A tryptophan on a short helical turn of onchocystatin, a cystatin from Ascaridoidea roundworms, was the most distinctive residue of the site studied here. Around it lay a largely nonpolar hairpin and, farther along the surface, a helix bearing charged side chains.

Target sequence: MHTATKGLSVLIVYWLSAQMASAEGMVGGWREQSVDDKDLKELSWRAMKGINEQSNDMYHLMPIKLLAAKSQVVAGMQYELEILVGQSQCRKNELSSEDVNAENCQEKKGGRRQIYVVTVWQKPWENFEQFTIKAIKEAS

The binder was a nanobody (VHH) with this starting sequence: QLQLVESGGGLVQAGGSLRLSCTASGSTAFMGWFRQGPGKEREFVAYIIVSSGDTYYADSVKGRFTISRDNAKNTLYLQMNSLKSEDTAVYYCAAVRGLSSLDMVWGKGTRVTVSS

Predicted complex (target, then binder):
């Protein structure tokens, strides 16, 4: 009797933990997305236009790494991206913003890095997307 | 090139039901239904995110319409119940291939007529 009670308790706890993890992935409307997703990496580059327009840096900023992404189903799609952003070797007075991309710009060695949290609202049927800088955090 | 083929439209009495289908010729990340009624602009009806199954509905169809997808058949469905004359429209299937893509592909549409 005592041995069966302990074994059952362990299985119940494990089962409940698995159920809660599964339910947690469905709750709250937000869903975690893969940081390796090719389309989300491209979205990070599109977000840089607004970031560079607001920046007084003499160098174009570029995405270094997508740290986190989540999405939510609304009237369209809403994304929140956490992007490690760094200075590029490309100077603003030497290269127009239209030419800033992974092929033309490399990260400036020893350059400053920051973490940008950006929200994106897209409605593909209207060919619409809107970026908003939600936060800028120190890279630590 | 991604192609979308709708079917299932027709004439139905008010209160009736129809099921629309849309088969995609390739992979998609987002699929949805839109409609254009007589003299109206095209409007959103419902969509589904392929990878997660998350759905979203226009207020005018919540509780009456159900969007679903058969991943094995690469086919999107719209189950339309309790149809009203206001639901009369050409229904369009639409999709994008990649998450966060704005490159929307549209089907030719299938006509739904709801008579009183």
């Amino acid at each position: 009797m005592h041995t069966a009670t302990k074994g059952l308790s362990v299985l119940i706890v494990y089962w409940l933990s698995a159920q809660m993890a599964s339910a947690e992935g469905m709750v709250g409307g937000w869903r975690e997305q893969s940081v390796d997703d090719k389309d989300l990496k491209e979205l990070s580059w599109r977000a840089m236009k607004g970031i560079n327009e607001q920046s007084n840096d003499m160098y174009h900023l570029m995405p270094i790494k997508l740290l986190a992404a989540k999405s939510q189903v609304v009237a369209g799609m809403q994304y929140e991206l956490e992007i490690l952003v760094g200075q590029s070797q490309c100077r603003k007075n030497e290269l127009s913003s239209e030419d800033v991309n992974a092929e033309n710009c490399q990260e400036k060695k020893g350059g400053r890095r920051q973490i940008y949290v950006v929200t994106v609202w897209q409605k593909p049927w209207e060919n619409f997307e809107q970026f908003t800088i939600k936060a800028i955090k120190e890279a630590s | 090139q991604l192609q979308l083929v709708e079917s299932g439209g027709g004439l139905v009495q008010a209160g009736g039901s129809l099921r629309l289908s849309c088969t995609a010729s390739g992979s998609t990340a987002f699929m949805g239904w839109f409609r254009q009624g007589p003299g109206k602009e095209r409007e959103f009806v419902a969509y589904i995110i392929v990878s997660s199954g998350d759905t979203y509905y226009a207020d005018s169809v919540k509780g009456r319409f159900t969007i679903s997808r058969d991943n094995a058949k690469n086919t999107l469905y719209l189950q339309m119940n309790s149809l009203k004359s206001e639901d009369t429209a050409v229904y369009y299937c639409a999709a994008v291939r990649g998450l966060s893509s704005l490159d929307m592909v549209w089907g030719k549409g299938t006509r739904v007529t709801v008579s009183s």

All structures and changes in binding described here came from computational prediction, not from experiment. Residues are numbered sequentially along each chain, not by an antibody scheme.

In the starting model, the binder's Phe30, Phe34, Met104 and Trp106 gathered around that tryptophan, target Trp125. Binder Tyr47, Ile49 and Tyr56 met the target hairpin from Val73 to Met77, and binder Asp54 formed a salt bridge with target Arg31. Leu99, Ser100 and Leu102, in the binder's third hypervariable loop (CDR3), reached across target Asp39, Tyr79 and Gln122. Each variant was made from, and compared with, the best design so far, called the parent sequence.

## Variant 1: Gly98Asn

Binder Gly98, in CDR3, only grazed target Asp39. Replacing it with asparagine was predicted to weaken binding, and the mutation was dropped. The variant could not be placed reliably on the target, so contacts offered no explanation. Glycine permits backbone angles that most residues resist, and the loop may have needed that freedom.

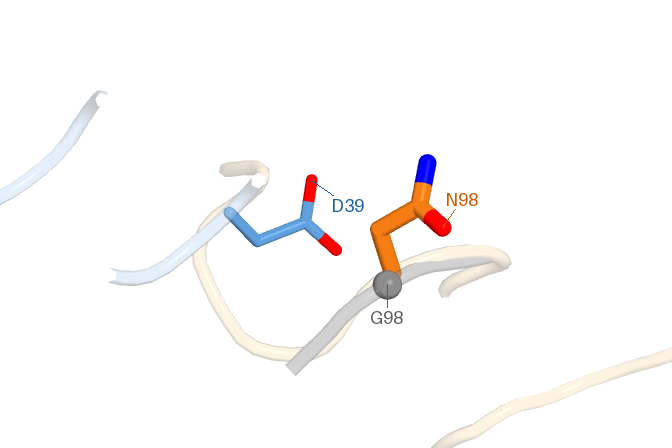
Gly98Asn beside target Asp39, with the old residue in gray, the new one in orange and the target in blue. These views use one predicted model apiece and draw its polar contacts as dashes; only those that persist from model to model count as bonds in the text.

## Variant 2: Met104Lys

Lysine replaced binder Met104, which rested against target Pro124 and Trp125. Predicted affinity fell, and the parent sequence stood. No dependable binding geometry emerged. Both side chains are long and flexible, but lysine ends in a charge that would probably be costly to bury against those nonpolar rings.

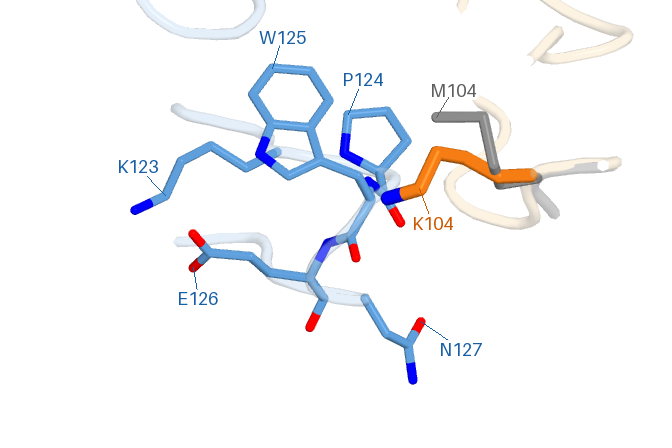
Met104Lys, laid onto the earlier design's pose, with target residues Lys123 to Asn127.

## Variant 3: Ser100His and Leu102Val

Binder Ser100 hydrogen-bonded to the backbone of target Asp39 and touched Leu43 and Tyr79, while its own backbone bonded to target Arg46, Tyr79 and Gln122. Binder Leu102 lay against target Gln122, Pro124 and Glu129. With histidine and valine in their places, the variant underperformed in silico and was set aside. Its pose was uncertain. Histidine may have been too bulky or valine too short, but the effects could not be separated.

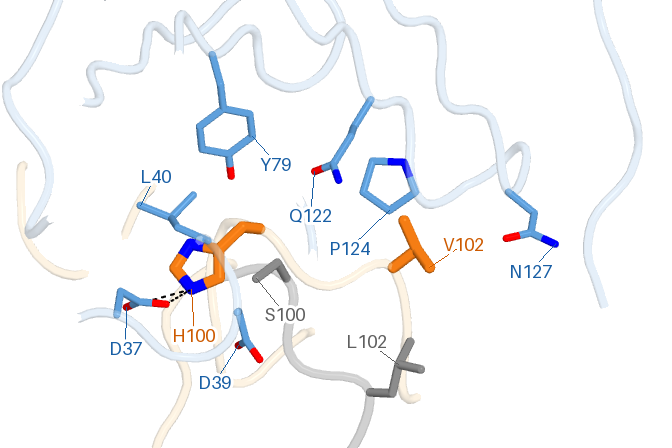
Ser100His and Leu102Val among target residues including Asp39, Tyr79, Gln122 and Pro124.

## Variant 4: Tyr47His

Binder Tyr47, exchanged here for histidine, leaned on target Val73 and Gly76 and hydrogen-bonded to the backbone of Val74 and Gly76. Predicted affinity rose sharply, and Tyr47His entered the parent sequence.

His47 kept those hydrogen bonds and the packing against Gly76, and it also touched target Trp125. It no longer covered target Val73, which binder Ile49 now reached. The smaller ring plausibly fitted better between the hairpin and the tryptophan while still satisfying the hairpin's polar backbone.

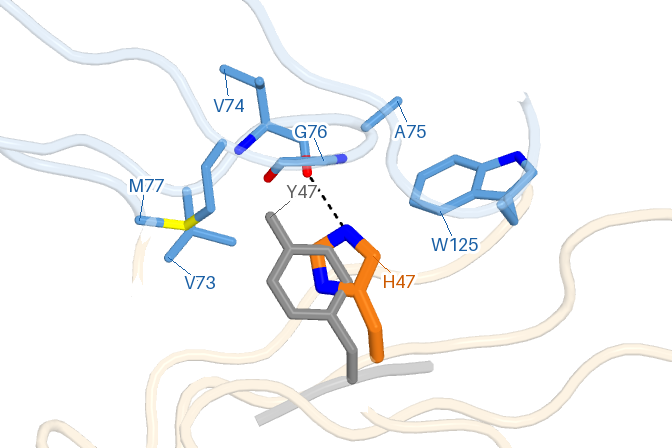
Tyr47His with target Val73 to Met77 and Trp125.

## Variant 5: Leu102His

In the new parent sequence, binder Leu102 contacted target Gln122, Pro124, Phe128 and Glu129. Histidine here was predicted to be strongly deleterious, so leucine stayed. The model gave no trustworthy pose, but a flat, polar ring may have been a poor substitute for an aliphatic side chain beside proline and phenylalanine.

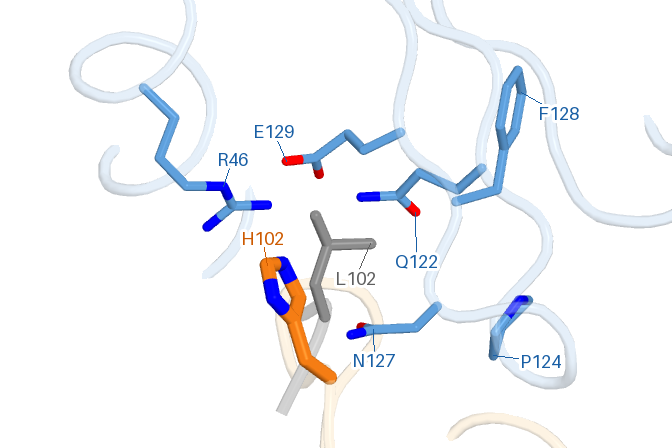
Leu102His with target residues including Gln122, Pro124, Phe128 and Glu129.

## Variant 6: Met104Tyr

This mutation put tyrosine where binder Met104 met target Pro124 and Trp125. The variant underperformed by a wide margin in silico and was discarded. Its placement was too uncertain to interpret. Aromatic rings often stack well on proline and tryptophan, yet the tyrosine and lysine results together suggested a need for a side chain that was both nonpolar and pliable.

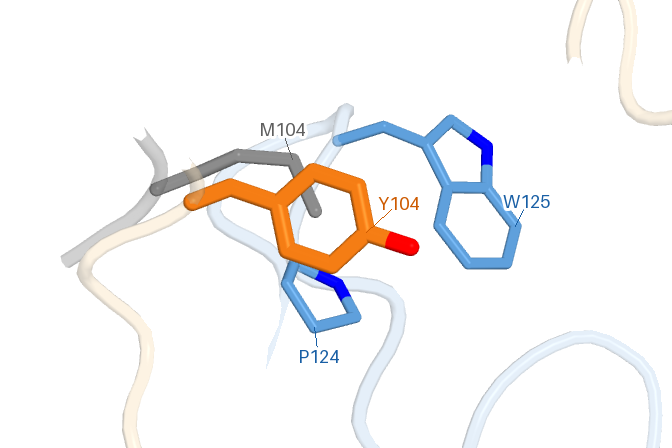
Met104Tyr next to target Pro124 and Trp125.

## Variant 7: Tyr56Pro and Ser101Glu

Proline replaced binder Tyr56, which covered target Val73, Val74 and Ala75, and glutamate replaced binder Ser101, which only brushed target Gln122 and Pro124. Predicted affinity fell steeply, and neither mutation was kept. No reliable complex was obtained. Proline could have removed hairpin packing and distorted the binder's strand, or the added charge could have been unwelcome near target Glu129.

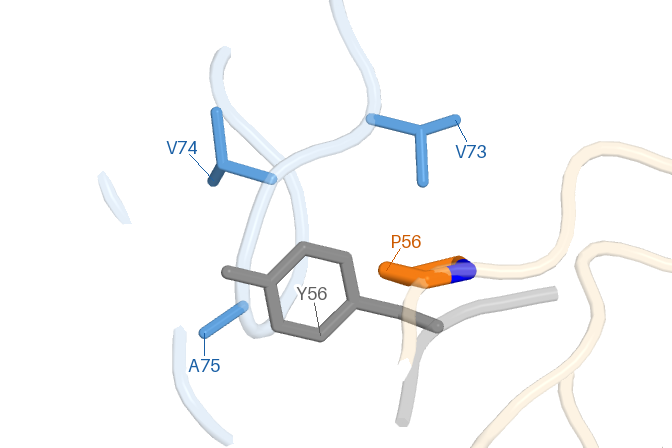
Tyr56Pro with target Val73, Val74 and Ala75.

## Variant 8: Tyr56Ile

Binder Tyr56, lying across target Val73 to Ala75, was next changed alone, to isoleucine. The mutation was predicted to weaken binding and was not retained. Ile56 still touched both valines but lost Ala75. Hydrophobicity alone therefore seemed insufficient, and the breadth of the ring probably mattered for covering the hairpin tip.

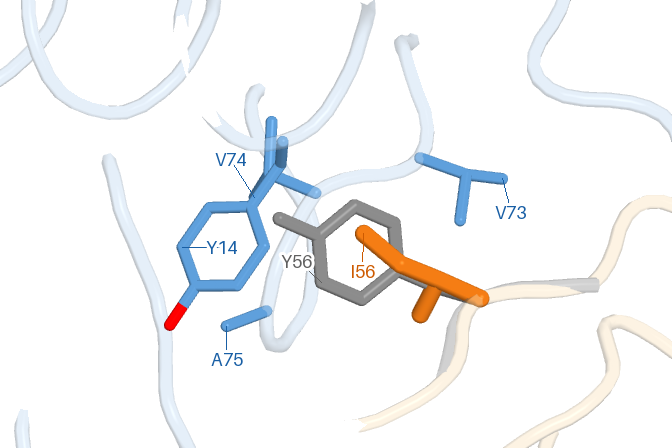
Tyr56Ile, with the old binder laid onto the new pose, near target Tyr14, Val73, Val74 and Ala75.

## Variant 9: Thr55Val

Binder Thr55 made only glancing contact with target Val73. Changing it to valine, which swaps a hydroxyl for a methyl group, was predicted to be neutral, and the parent sequence kept threonine. Val55 merely skimmed target Val27 and Val73, so the position was probably too peripheral for this swap to matter.

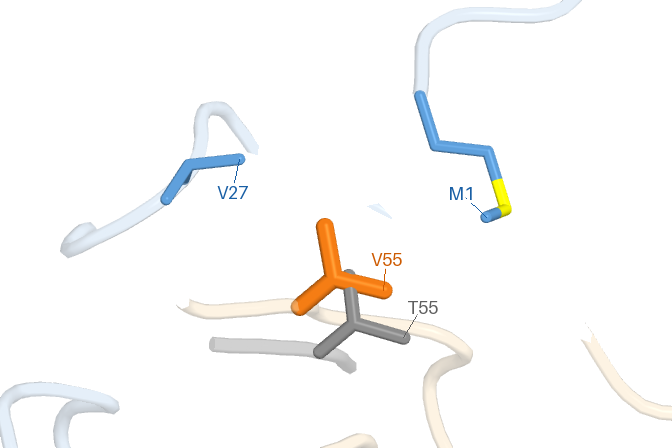
Thr55Val with target Met1 and Val27.

## Variant 10: Leu102Thr

Threonine took the place of binder Leu102 against target Gln122, Pro124, Phe128 and Glu129. Predicted affinity fell, and leucine again remained. Thr102 made only faint contact with target Gln122, Asn127 and Glu129. Read alongside the histidine variant, this suggested that the patch favored leucine's combination of reach and nonpolar surface.

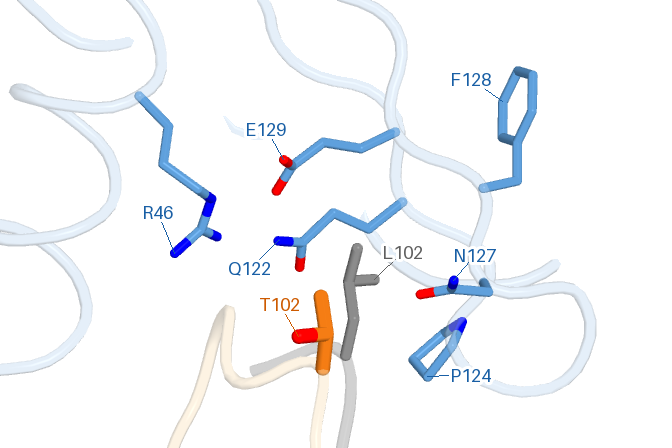
Leu102Thr with target residues including Gln122, Pro124, Asn127 and Glu129.

## Variant 11: Ser100Gly

This mutation removed the side chain of binder Ser100, which hydrogen-bonded to the backbone of target Asp39 and sat against Leu43 and Tyr79. The variant outperformed the parent sequence in silico, and Ser100Gly was carried forward with Tyr47His.

Gly100 preserved the backbone hydrogen bonds to target Arg46, Tyr79 and Gln122. The serine's other contacts disappeared, as did a bond from the backbone of binder Leu99 to target Asp39, while binder Phe30 gained contact with target Met77. Glycine may have let the loop settle with less strain. A hydrogen bond can also be worth little when water would serve its partners equally well.

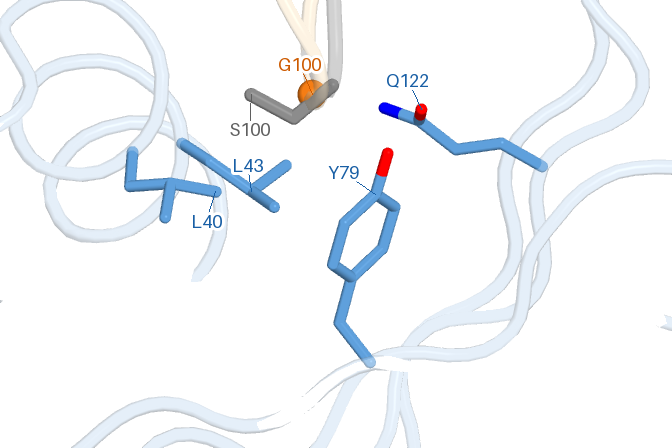
Ser100Gly, with the old binder laid onto the new pose, beside target Leu40, Leu43, Tyr79 and Gln122.

## Variant 12: Tyr56Lys and Gly98Tyr

Binder Tyr56, spanning target Val73 to Ala75, became lysine, and binder Gly98, scarcely in reach of target Asp39, became tyrosine. The pair was predicted to weaken binding greatly and was dropped. Lys56 held on to Val74 alone, while Tyr98 settled against Asp39. Lost hairpin coverage and a stiffer loop were both plausible causes, since single mutations at each position had also lowered predicted affinity.

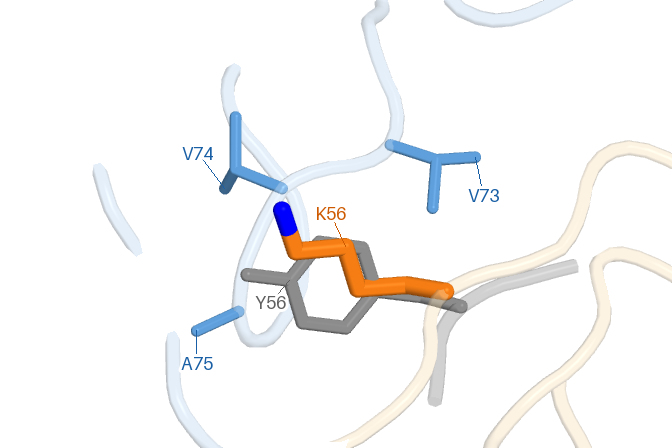
Tyr56Lys with target Val73, Val74 and Ala75.

## Variant 13: Ile49Val and Ser52Tyr

Binder Ile49, touching target Val73 and Met77, was shortened to valine, and binder Ser52, touching target Arg31, was enlarged to tyrosine. Together they were predicted to be beneficial, and both joined the parent sequence.

Each new residue kept the same partners, so the contacts did not explain the gain. A tyrosine ring can lie along arginine and interact with its positive charge, and valine may have fitted the hairpin more comfortably. Neither mutation was tested alone, so neither could take the credit.

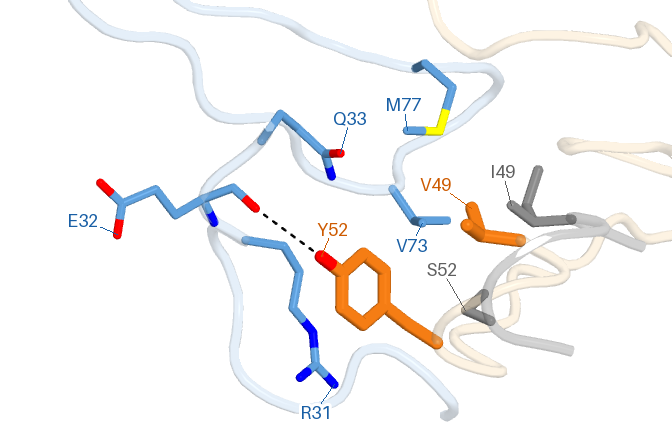
Ser52Tyr and Ile49Val with target Arg31, Glu32, Gln33, Val73 and Met77.

## Variant 14: Leu99Arg and Gly100Met

Arginine replaced binder Leu99, which rested on target Tyr79, and methionine replaced binder Gly100, whose backbone bonded to target Arg46, Tyr79 and Gln122. The variant underperformed in silico, leaving the parent sequence unchanged.

Arg99 formed a hydrogen bond with target Gln33 and a salt bridge with Asp37. Met100 contacted target Asp39, Leu43 and Tyr79, but its backbone bonded only to Arg46, and binder Phe30 lost target Trp125. The new interactions apparently did not repay those losses, though the share of each mutation was unknown.

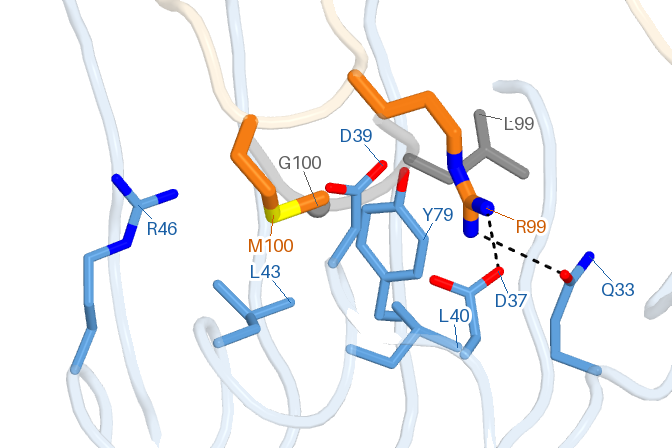
Gly100Met and Leu99Arg among target residues including Gln33, Asp37, Asp39, Leu43, Arg46 and Tyr79.

## Variant 15: Gly100Arg

Binder Gly100, with its backbone bonds to target Arg46, Tyr79 and Gln122, was changed alone to arginine. Predicted affinity fell sharply, and glycine was retained. Arg100 lay against target Asp39 and Glu42, but the bonds to Tyr79 and Gln122 vanished, and binder Phe30 again lost target Trp125. As with methionine, a long side chain probably displaced the loop, even with acidic neighbors to welcome its charge.

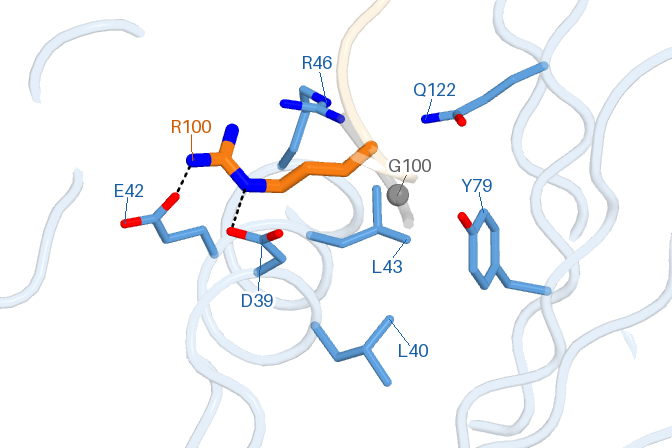
Gly100Arg with target residues including Asp39, Glu42, Arg46, Tyr79 and Gln122.

## Variant 16: Leu99Val

Binder Leu99, seated on target Tyr79, was shortened to valine. The mutation was predicted to be deleterious and was left out. Val99 touched target Gln33 and Leu40 as well as Tyr79, so lost partners could not account for the result. Branching next to the backbone may have suited the loop less well.

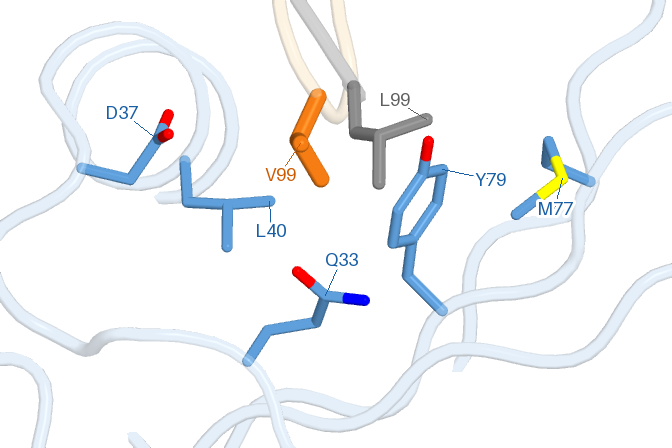
Leu99Val with target Gln33, Asp37, Leu40, Met77 and Tyr79.

## The resulting design

The best design overall was variant 13, carrying Tyr47His, Ile49Val, Ser52Tyr and Ser100Gly. It far outperformed the starting sequence in silico, and its interface was predicted with moderate confidence.

Final sequence: QLQLVESGGGLVQAGGSLRLSCTASGSTAFMGWFRQGPGKEREFVAHIVVSYGDTYYADSVKGRFTISRDNAKNTLYLQMNSLKSEDTAVYYCAAVRGLGSLDMVWGKGTRVTVSS

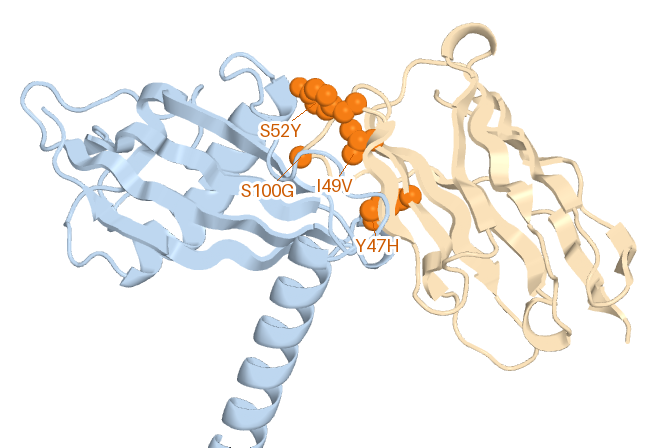
The whole final complex, with the target in pale blue, the binder in pale orange and the side chains that differ from the start as orange spheres.

The predictions favored a nonpolar cradle for target Trp125 and Pro124, built from binder Phe30, Phe34, Phe44, Val96, Leu102, Met104 and Trp106. Only 102 and 104 were varied, and leucine and methionine fared best there. At the target hairpin, the preferred binder residues were a compact, hydrogen-bonding histidine at 47 and a broad aromatic ring at 56. Valine at 49 and tyrosine at 52 were favored as a pair, with Tyr52 joining Asp54 at target Arg31.

In CDR3, the predictions favored glycine at 98, leucine at 99 against target Tyr79, and glycine at 100, whose backbone met target Arg46, Tyr79 and Gln122. They argued against bulk at binder position 100, polar replacements at 102, a charge or a rigid ring at 104, and loss of the ring at 56.